Biochemist: Which surface of the target does this minibinder cover?

Structural biologist: It lies across the nucleotide-binding region of an Actinomycetes adenylyl-sulfate kinase, covering a glycine-rich loop, the helix after it, and flanking segments with exposed aromatic and charged side chains. The structures are computed, and every change in binding is a model's judgment of the interface rather than a measurement.

Biochemist: The target sequence is: MPDLPTLPPVGVPVLWLCGPSGVGKSTVGWAIFDQLSRTGVRSAFLDLDQVGLCYPAPADDPDNHRIKMANLGRVWPTYRSAGVRCLVLSGGVVTAGDAGAYTAAVPDAALTICRLRAGAAELRARFFRRGWRHDLVDESVAEAEVLDRTGFADLCVDTDGLAVPEVARLVRERAGGWPQR

The 94-residue starting binder is: MIDFEKKFREALESDELSFIKEKLFEILKELAKSDMPVDEAFAIFFNLMSLLMSYLESKNGSFFSPPDSFDEVDPIEDFNLFYRAFNKMMRKRR

In silico complex, binder last:
Amino acid sequence: MPDLPTLPPVGVPVLWLCGPSGVGKSTVGWAIFDQLSRTGVRSAFLDLDQVGLCYPAPADDPDNHRIKMANLGRVWPTYRSAGVRCLVLSGGVVTAGDAGAYTAAVPDAALTICRLRAGAAELRARFFRRGWRHDLVDESVAEAEVLDRTGFADLCVDTDGLAVPEVARLVRERAGGWPQR
Amino acid sequence: MIDFEKKFREALESDELSFIKEKLFEILKELAKSDMPVDEAFAIFFNLMSLLMSYLESKNGSFFSPPDSFDEVDPIEDFNLFYRAFNKMMRKRR
């Protein structure tokens, strides 16, 4: 029986939505997962901030990146065995070094890092409209400024003036029709 | 002994989201300043978050699909914001 020629293995698409706290990382990730589920694409969605809930965090790893990577690394083979064709991740990361370390957790993945962006005035307005009255938004604005300076993401998508489903579609389009090749 | 859950249940009676979030933040500050062991403090934090999530569900219905707007309730984002804030408060205890 002739087999079709196999192309070199192409990494399984993994899309990581990052950005400052409150920018909508998990919201957009959920929206992308919802869009994919409606088309019948076998996909998974994982919020890294949730799988990193482990207290107390070590002094040298206050964001628990080591635990997040370990948990992702144990979950990734399970998704692959279940026939998952793509994985959406959401989670904060502010340095290229921390982001790059995650490649070991998802062997054979084609990892795309998408930074979600909102302007400072828009972040403040969103927090206020969602009922936040504390200065938590100052930290989100500061994180956004750090991310502007570090610039390690593969793409950056502005969310200002867009609805969540529009951002989800725009992210996929700018990632080359993600998860398609 | 401060009964943090009772204080928050009282705040939930207001049925006003901004007040509820403000009160939760204040309660978390009190909890973080207490001499309570770290494990017990986080257990109380998760109980308070469970109360908040139940309230959000009662007001918004089921969370079957993602929000259409970044202004709408997203329980994952709200959880992550409170967790990050509380974790910082606990690290600053010493």

The first mutant combines Glu22Lys and Phe79Leu. Binder Glu22 rests against target His134, with a backbone hydrogen bond, and Phe79 against target Leu53. What's the predicted effect on binding?

Structural biologist: Negative. Both new side chains only graze the target, and binder Ser18 leaves target Arg133. The smaller leucine probably covers Leu53 less well, though the charge reversal could matter as much. The starting sequence remains our working design.

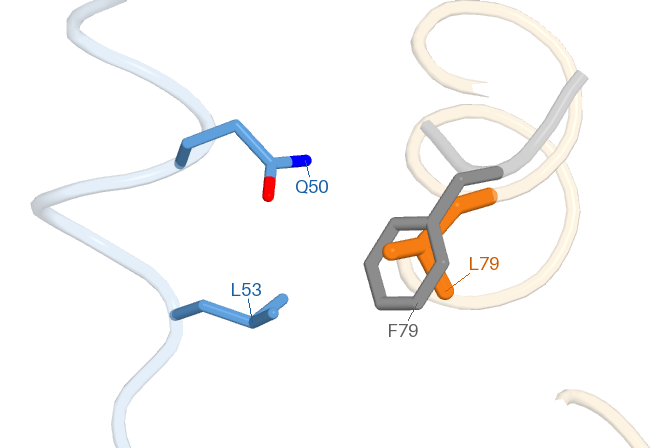
Phe79Leu near target Gln50 and Leu53, with the old side chain gray, the new one orange and target residues blue. Dashes in these pictures mark polar contacts in a single prediction; some don't hold up in repeat predictions, and the text doesn't count them.

Biochemist: Take Asp71Pro, Phe82Tyr and Arg91Val. Asp71 forms a salt bridge with target Arg129, Phe82 touches Trp132, and Arg91 brushes Pro62. Do you estimate that they strengthen, weaken or preserve binding?

Structural biologist: They weaken it greatly, by this estimate, and the binder cannot be placed reliably. Proline removes the charge and constrains the loop backbone, making it a plausible culprit, but nothing isolates it.

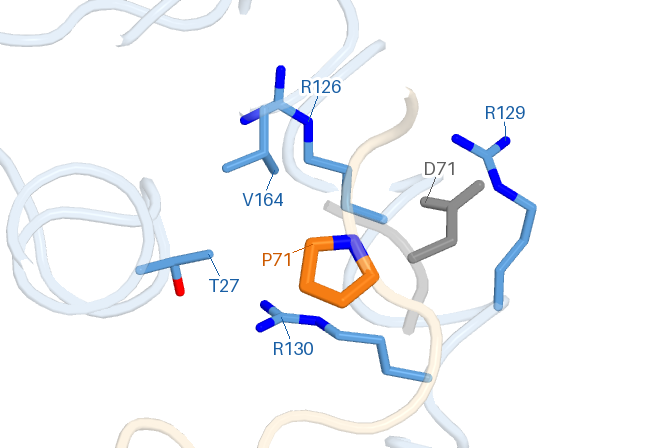
Asp71Pro, laid onto the earlier design's pose, near target Arg126, Arg129 and Arg130.

Biochemist: Phe25 sits against target His134 and Leu136, while Phe64 skims Trp30. Is the Phe25Tyr, Phe64Ser mutant predicted to bind more strongly than the working design?

Structural biologist: Yes, stronger, so both substitutions stay. Tyr25 hydrogen-bonds to target Asp135, Ser64 remains marginal, and binder Arg91 gains a hydrogen bond to the Pro62 backbone. A hydroxyl suits that acidic neighbor and may explain the gain, although Ser64 could contribute.

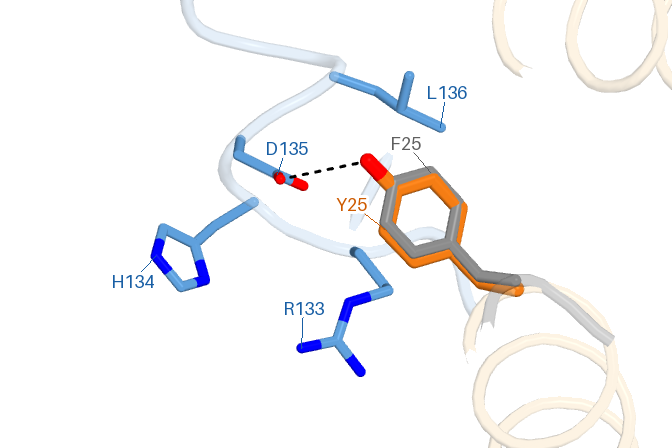
Phe25Tyr beside target His134, Asp135 and Leu136.

Biochemist: Ser65 hardly reaches target Trp30, and Lys88 pairs with Glu139. What's the computed effect of Ser65Arg with Lys88Tyr?

Structural biologist: Neutral, and we keep the working design. Arg65 is just as peripheral, and Tyr88 only brushes Glu139. The lost salt bridge seems dispensable, perhaps because exposed ion pairs compete with water.

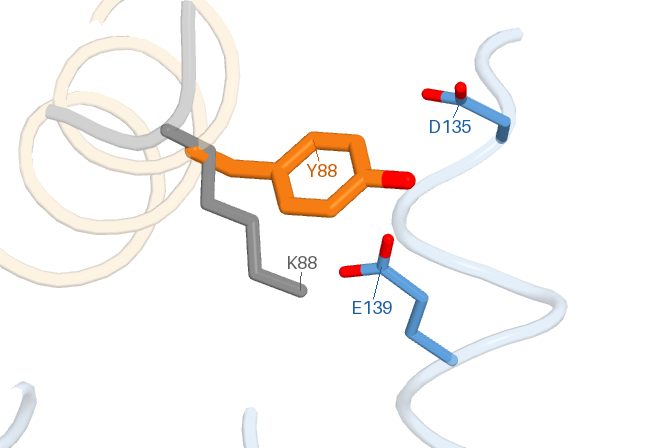
Lys88Tyr near target Asp135 and Glu139.

Biochemist: Now Pro66Lys, Phe70Ile and Ile76Tyr. Pro66 lies on target Trp30, Ala31 and Asp34. Phe70 nestles among Gly24, Val28, Arg126, Thr159, Val164 and Val167, and Ile76 grazes Ser26, Asp47 and Gln50. Your best estimate?

Structural biologist: Much weaker binding, by this estimate. Lys66 retains only Trp30, Ile70 only Arg126 and Val164, and binder Asp68 loses its backbone hydrogen bond to Val164. Tyr76 meets Gln50, but the binder's loop loosens, plausibly because isoleucine underfills the pocket and lysine lacks proline's rigidity.

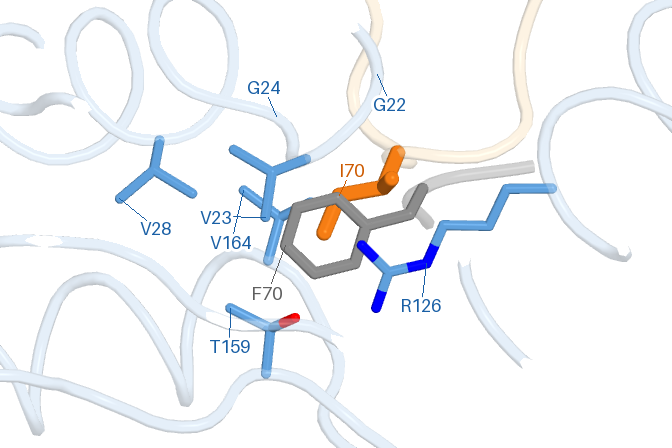
Phe70Ile among target Gly24, Val28, Arg126, Thr159 and Val164.

Biochemist: Glu77 touches target Gly24 and hydrogen-bonds to the Lys25 and Ser26 backbone and to Ser26 itself. Phe82 contacts Trp132. Is Glu77Arg with Phe82Ser a stronger binder in the prediction?

Structural biologist: No, far weaker, with no trustworthy placement. This glycine-rich loop normally cradles phosphate with its backbone amides, so a carboxylate should suit it and arginine should not. Losing the ring at 82 may add to the damage.

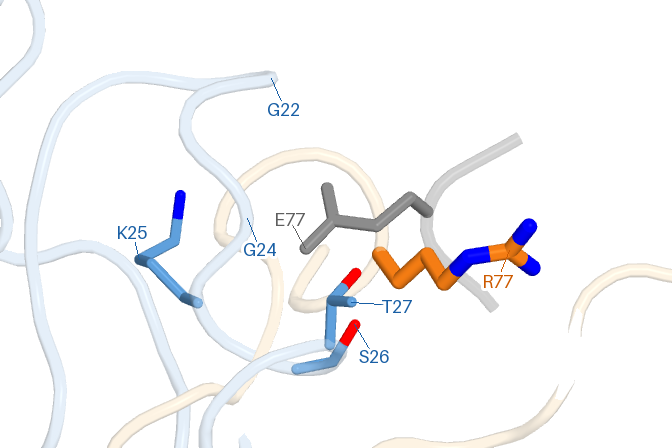
Glu77Arg, laid onto the earlier design's pose, beside target Gly24, Lys25 and Ser26.

Biochemist: What's the predicted effect of Phe63Ile, Asp68Trp and Tyr83Arg? Phe63 skims target Trp30, Asp68 bonds backbone to backbone with Val164, and Tyr83 leans on Leu53.

Structural biologist: Negative, despite new contacts. Ile63 reaches Trp30, Trp68 adds Ala163 and Pro165, and Arg83 pairs with Asp49 and hydrogen-bonds to Tyr55. However, binder Tyr25 loses its bond to target Asp135, and Glu77 loses part of its grip. The additions may pull the binder away from more valuable interactions.

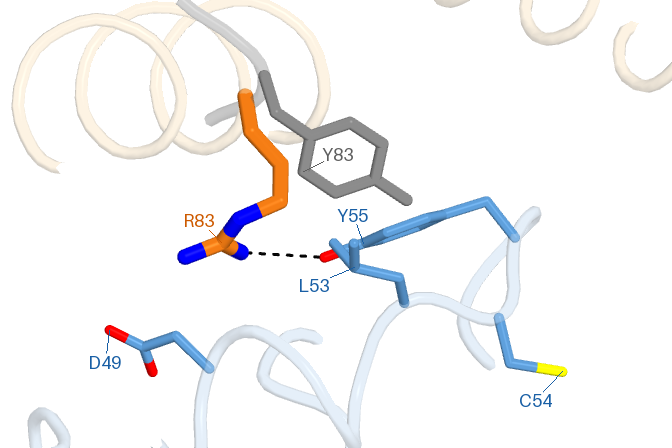
Tyr83Arg near target Asp49, Leu53 and Tyr55.

Biochemist: Consider Phe42Trp, Asp78Glu and Tyr83Val, whose original residues touch target Tyr55, Trp132 and Leu53, respectively. Would you expect binding to strengthen, weaken or hold?

Structural biologist: It strengthens, by this estimate, and all three join the working design. Trp42 spans Tyr55 and Pro56, Glu78 hydrogen-bonds to Trp132, and Val83 touches both Leu53 and Tyr55. A broader ring beside a compact valine may fit this hydrophobic patch better, and glutamate reaches farther than aspartate, but the credit can't be divided.

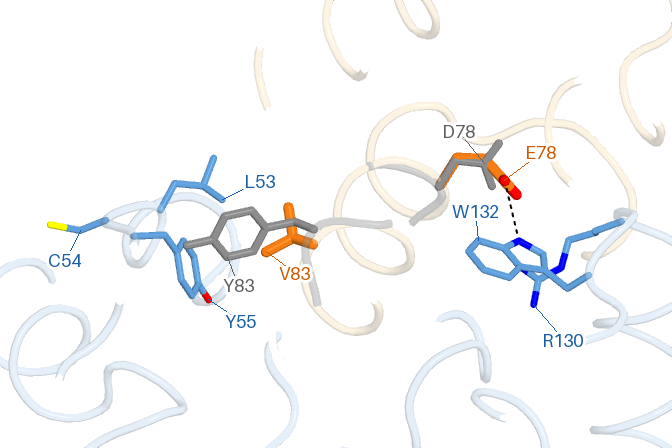
Tyr83Val and Asp78Glu with target Leu53, Tyr55 and Trp132.

Biochemist: Val38 contacts target Pro56, and Ser65 still grazes Trp30. Does Val38Glu with Ser65Glu give a stronger predicted binder?

Structural biologist: No, equivalent, so neither is adopted. Glu38 still touches Pro56, and Glu65 remains marginal. Both positions probably have enough solvent around them to accommodate a charge.

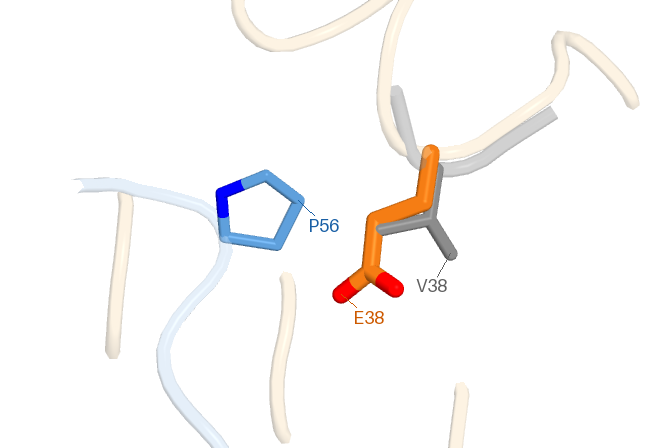
Val38Glu beside target Pro56.

Biochemist: Phe82 rests on target Trp132, and Val83 on Leu53 and Tyr55. What's the modelled effect of Phe82Tyr with Val83Glu?

Structural biologist: Neutral, leaving the working design unchanged. Both keep their partners and Glu83 adds a hydrogen bond to Tyr55, perhaps offset as binder Trp42 leaves Pro56 and Glu78 loses its bond to Trp132. Tyr82 is tolerated here, which points toward Asp71Pro or Arg91Val in the earlier mutant containing it.

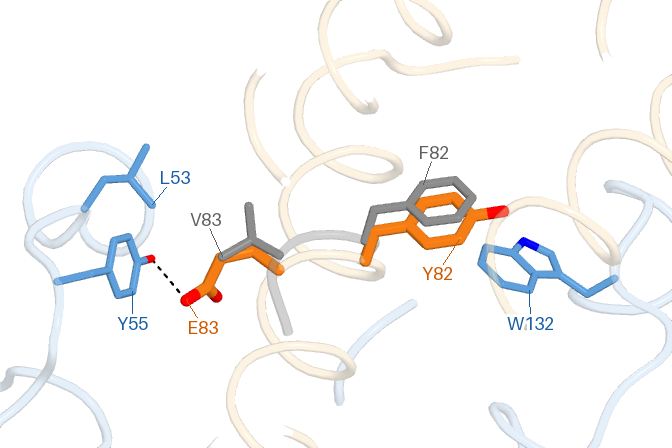
Val83Glu and Phe82Tyr with target Leu53, Tyr55 and Trp132.

Biochemist: Ser58 has no stable partner, while Asn87 touches target Tyr55 and hydrogen-bonds to the Pro62 backbone. What's your estimate for Ser58Glu with Asn87Lys?

Structural biologist: They strengthen binding, by this estimate, and both are carried forward. Lys87 keeps the asparagine's interactions and adds a salt bridge to target Asp63. That is the likelier explanation, since Glu58 makes no lasting contact, though an indirect contribution is possible.

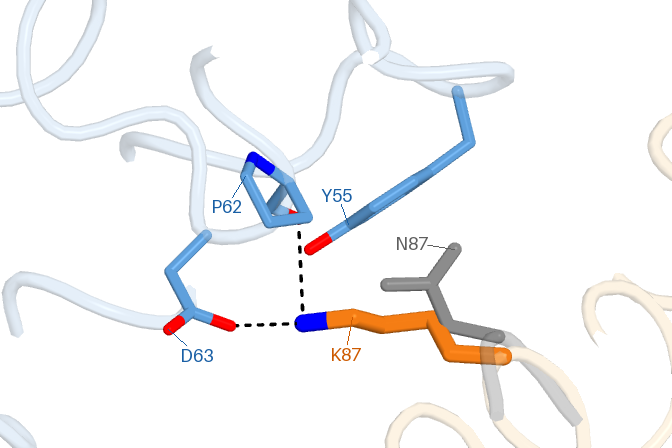
Asn87Lys with target Tyr55, Pro62 and Asp63.

Biochemist: Phe4Tyr, Leu12Ile and Glu72Thr all replace residues without steady target contact. Is that mutant computed to bind more strongly?

Structural biologist: No, weaker. The replacements make no steady contact either, so the interface doesn't explain it. The binder's own fold might be affected.

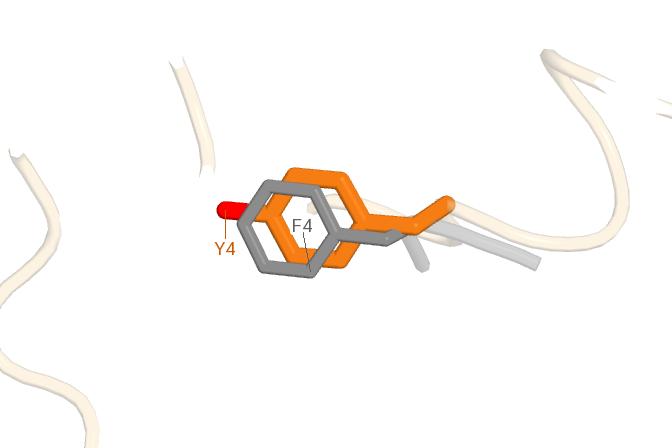
Phe4Tyr, with no target residue close enough to draw.

Biochemist: Next are Pro66Val, Val83Phe and Arg84Lys. Pro66 lies on target Trp30, Ala31 and Asp34, and Val83 on Leu53 and Tyr55. Arg84 hydrogen-bonds to Ser21, touches Leu136, and pairs with Glu139 and Glu143. The predicted effect?

Structural biologist: Strongly negative. Val66 keeps proline's partners, but Phe83 loses Tyr55, Lys84 loses Glu139, and binder Val38 and Trp42 leave Pro56. Lysine probably can't span both glutamates as arginine's broad head does, and phenylalanine may crowd its neighbors.

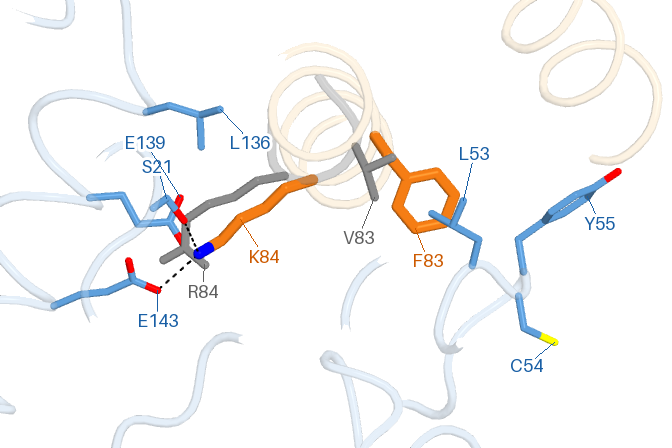
Arg84Lys and Val83Phe near target Ser21, Leu53, Tyr55, Glu139 and Glu143.

Biochemist: Glu13 has no regular partner. Asp74 hydrogen-bonds to target Thr27, including its backbone, and touches Trp30. How do you estimate Glu13Ala with Asp74Phe affects binding?

Structural biologist: It weakens it, by this estimate. Ala13 stays clear of the target, and Phe74 lies against Ser26, Thr27 and Trp30 without those hydrogen bonds. Nonpolar contact seems a poor substitute at this polar spot.

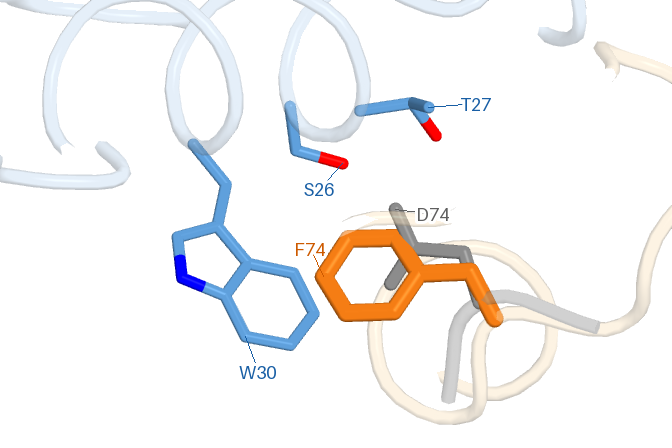
Asp74Phe beside target Ser26, Thr27 and Trp30.

Biochemist: Val38 touches target Pro56, Glu78 hydrogen-bonds to Trp132, and Asn80 to Asp47 and Gln50. Is the Val38Leu, Glu78Ile, Asn80Glu mutant a stronger predicted binder?

Structural biologist: No, much weaker. Leu38 loses Pro56, and Ile78 trades its hydrogen bond for nonpolar contact with Phe127 and Trp132. Glu80 lands near target Asp49, and binder Asp74 near target Asp47, so repulsion between acids is a likely contributor.

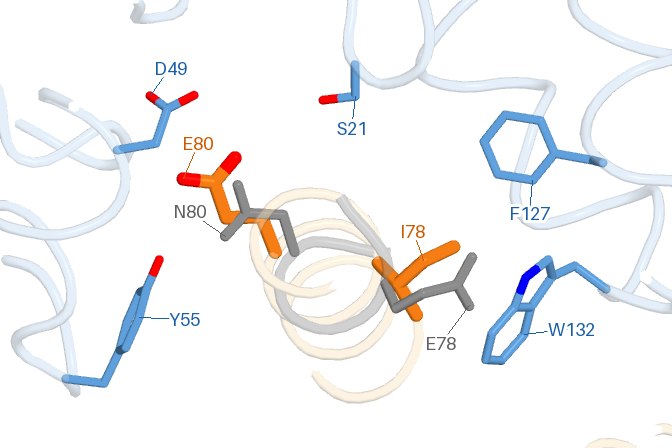
Asn80Glu and Glu78Ile, with the old binder laid onto the new pose, near target Asp49, Phe127 and Trp132.

Biochemist: Trp42 covers target Tyr55 and Pro56, and Ser65 skims Trp30. What's the computed effect of Trp42Gln with Ser65Trp?

Structural biologist: Strongly negative. Gln42 keeps only Tyr55. Trp65 settles against Trp30, but binder Pro67 and Asp74 lose their hold there. Removing one ring probably uncovers the hydrophobic patch, while adding the other may displace the loop.

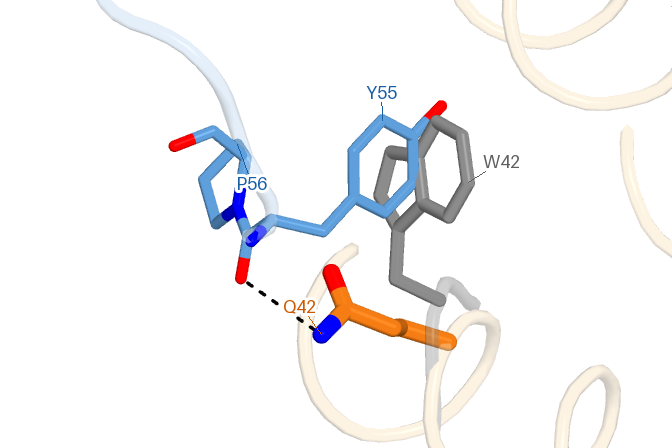
Trp42Gln near target Tyr55 and Pro56.

Biochemist: Ile20 makes no steady contact, and Phe63 just brushes target Trp30. Your estimate for Ile20Val with Phe63Ala?

Structural biologist: Weaker binding, by this estimate. Their own contacts hardly change, but binder Asp74 loses its backbone bond to target Thr27 and Ile76 shifts from Ser26 to Gln50. The larger side chains may support the binder's shape, though that is tentative.

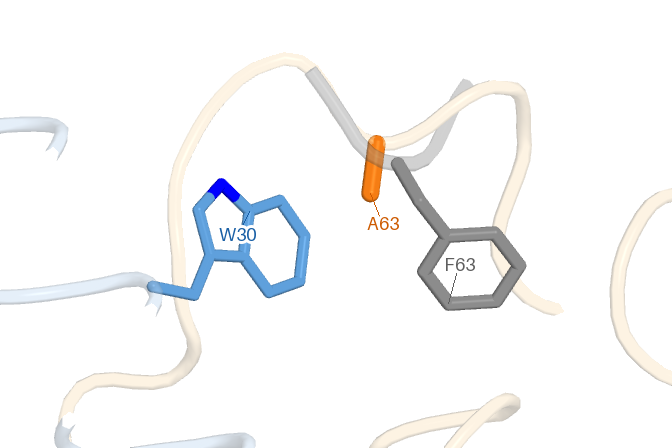
Phe63Ala near target Trp30.

Biochemist: Which design comes out best overall?

Structural biologist: The one carrying Phe25Tyr, Phe42Trp, Ser58Glu, Phe64Ser, Asp78Glu, Tyr83Val and Asn87Lys. It has a confidently modelled interface and is predicted to bind far better than the start.

Its sequence is: MIDFEKKFREALESDELSFIKEKLYEILKELAKSDMPVDEAWAIFFNLMSLLMSYLEEKNGSFSSPPDSFDEVDPIEEFNLFVRAFKKMMRKRR

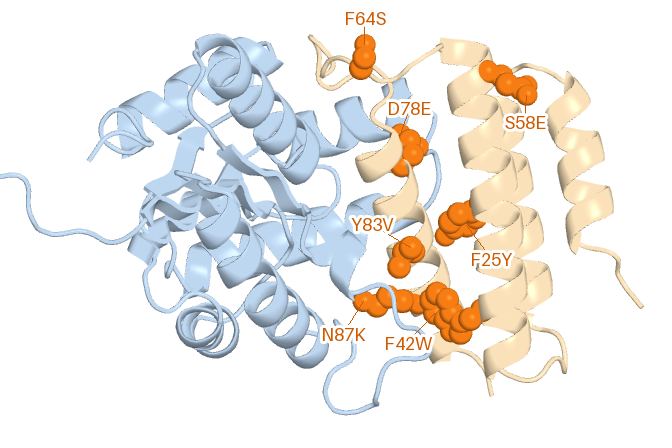
The final complex, with the target pale blue, the binder pale orange and side chains that differ from the start as orange spheres.

Biochemist: So what does this target want from a binder?

Structural biologist: Since substitutions came in groups, each preference is an inference. At the center, the predictions favor binder Glu77 in the phosphate-binding loop, Asp74 bonding to target Thr27, and a neutral Asn80 beside the target's aspartates. In the binder's loop, they favor Pro66 against target Trp30, Phe70 filling the pocket by Val164, and Asp71 facing Arg129.

The target's Leu53, Tyr55 and Pro56 patch suits binder Trp42, Phe79 and a compact valine at 83, where glutamate also passes. Target Trp132 suits an aromatic ring at 82 and a hydrogen-bonding Glu78. Nearby target acids offer further anchors: Asp135 for binder Tyr25, Glu139 and Glu143 for Arg84, and Asp63 for Lys87.

The predictions disfavor a positive charge at 77, an acid at 80, smaller side chains at 42 or 70, and bulky additions that displace existing contacts. Binder positions 38, 65 and 88 tolerate some change, but even residues away from the interface can't be assumed free to vary.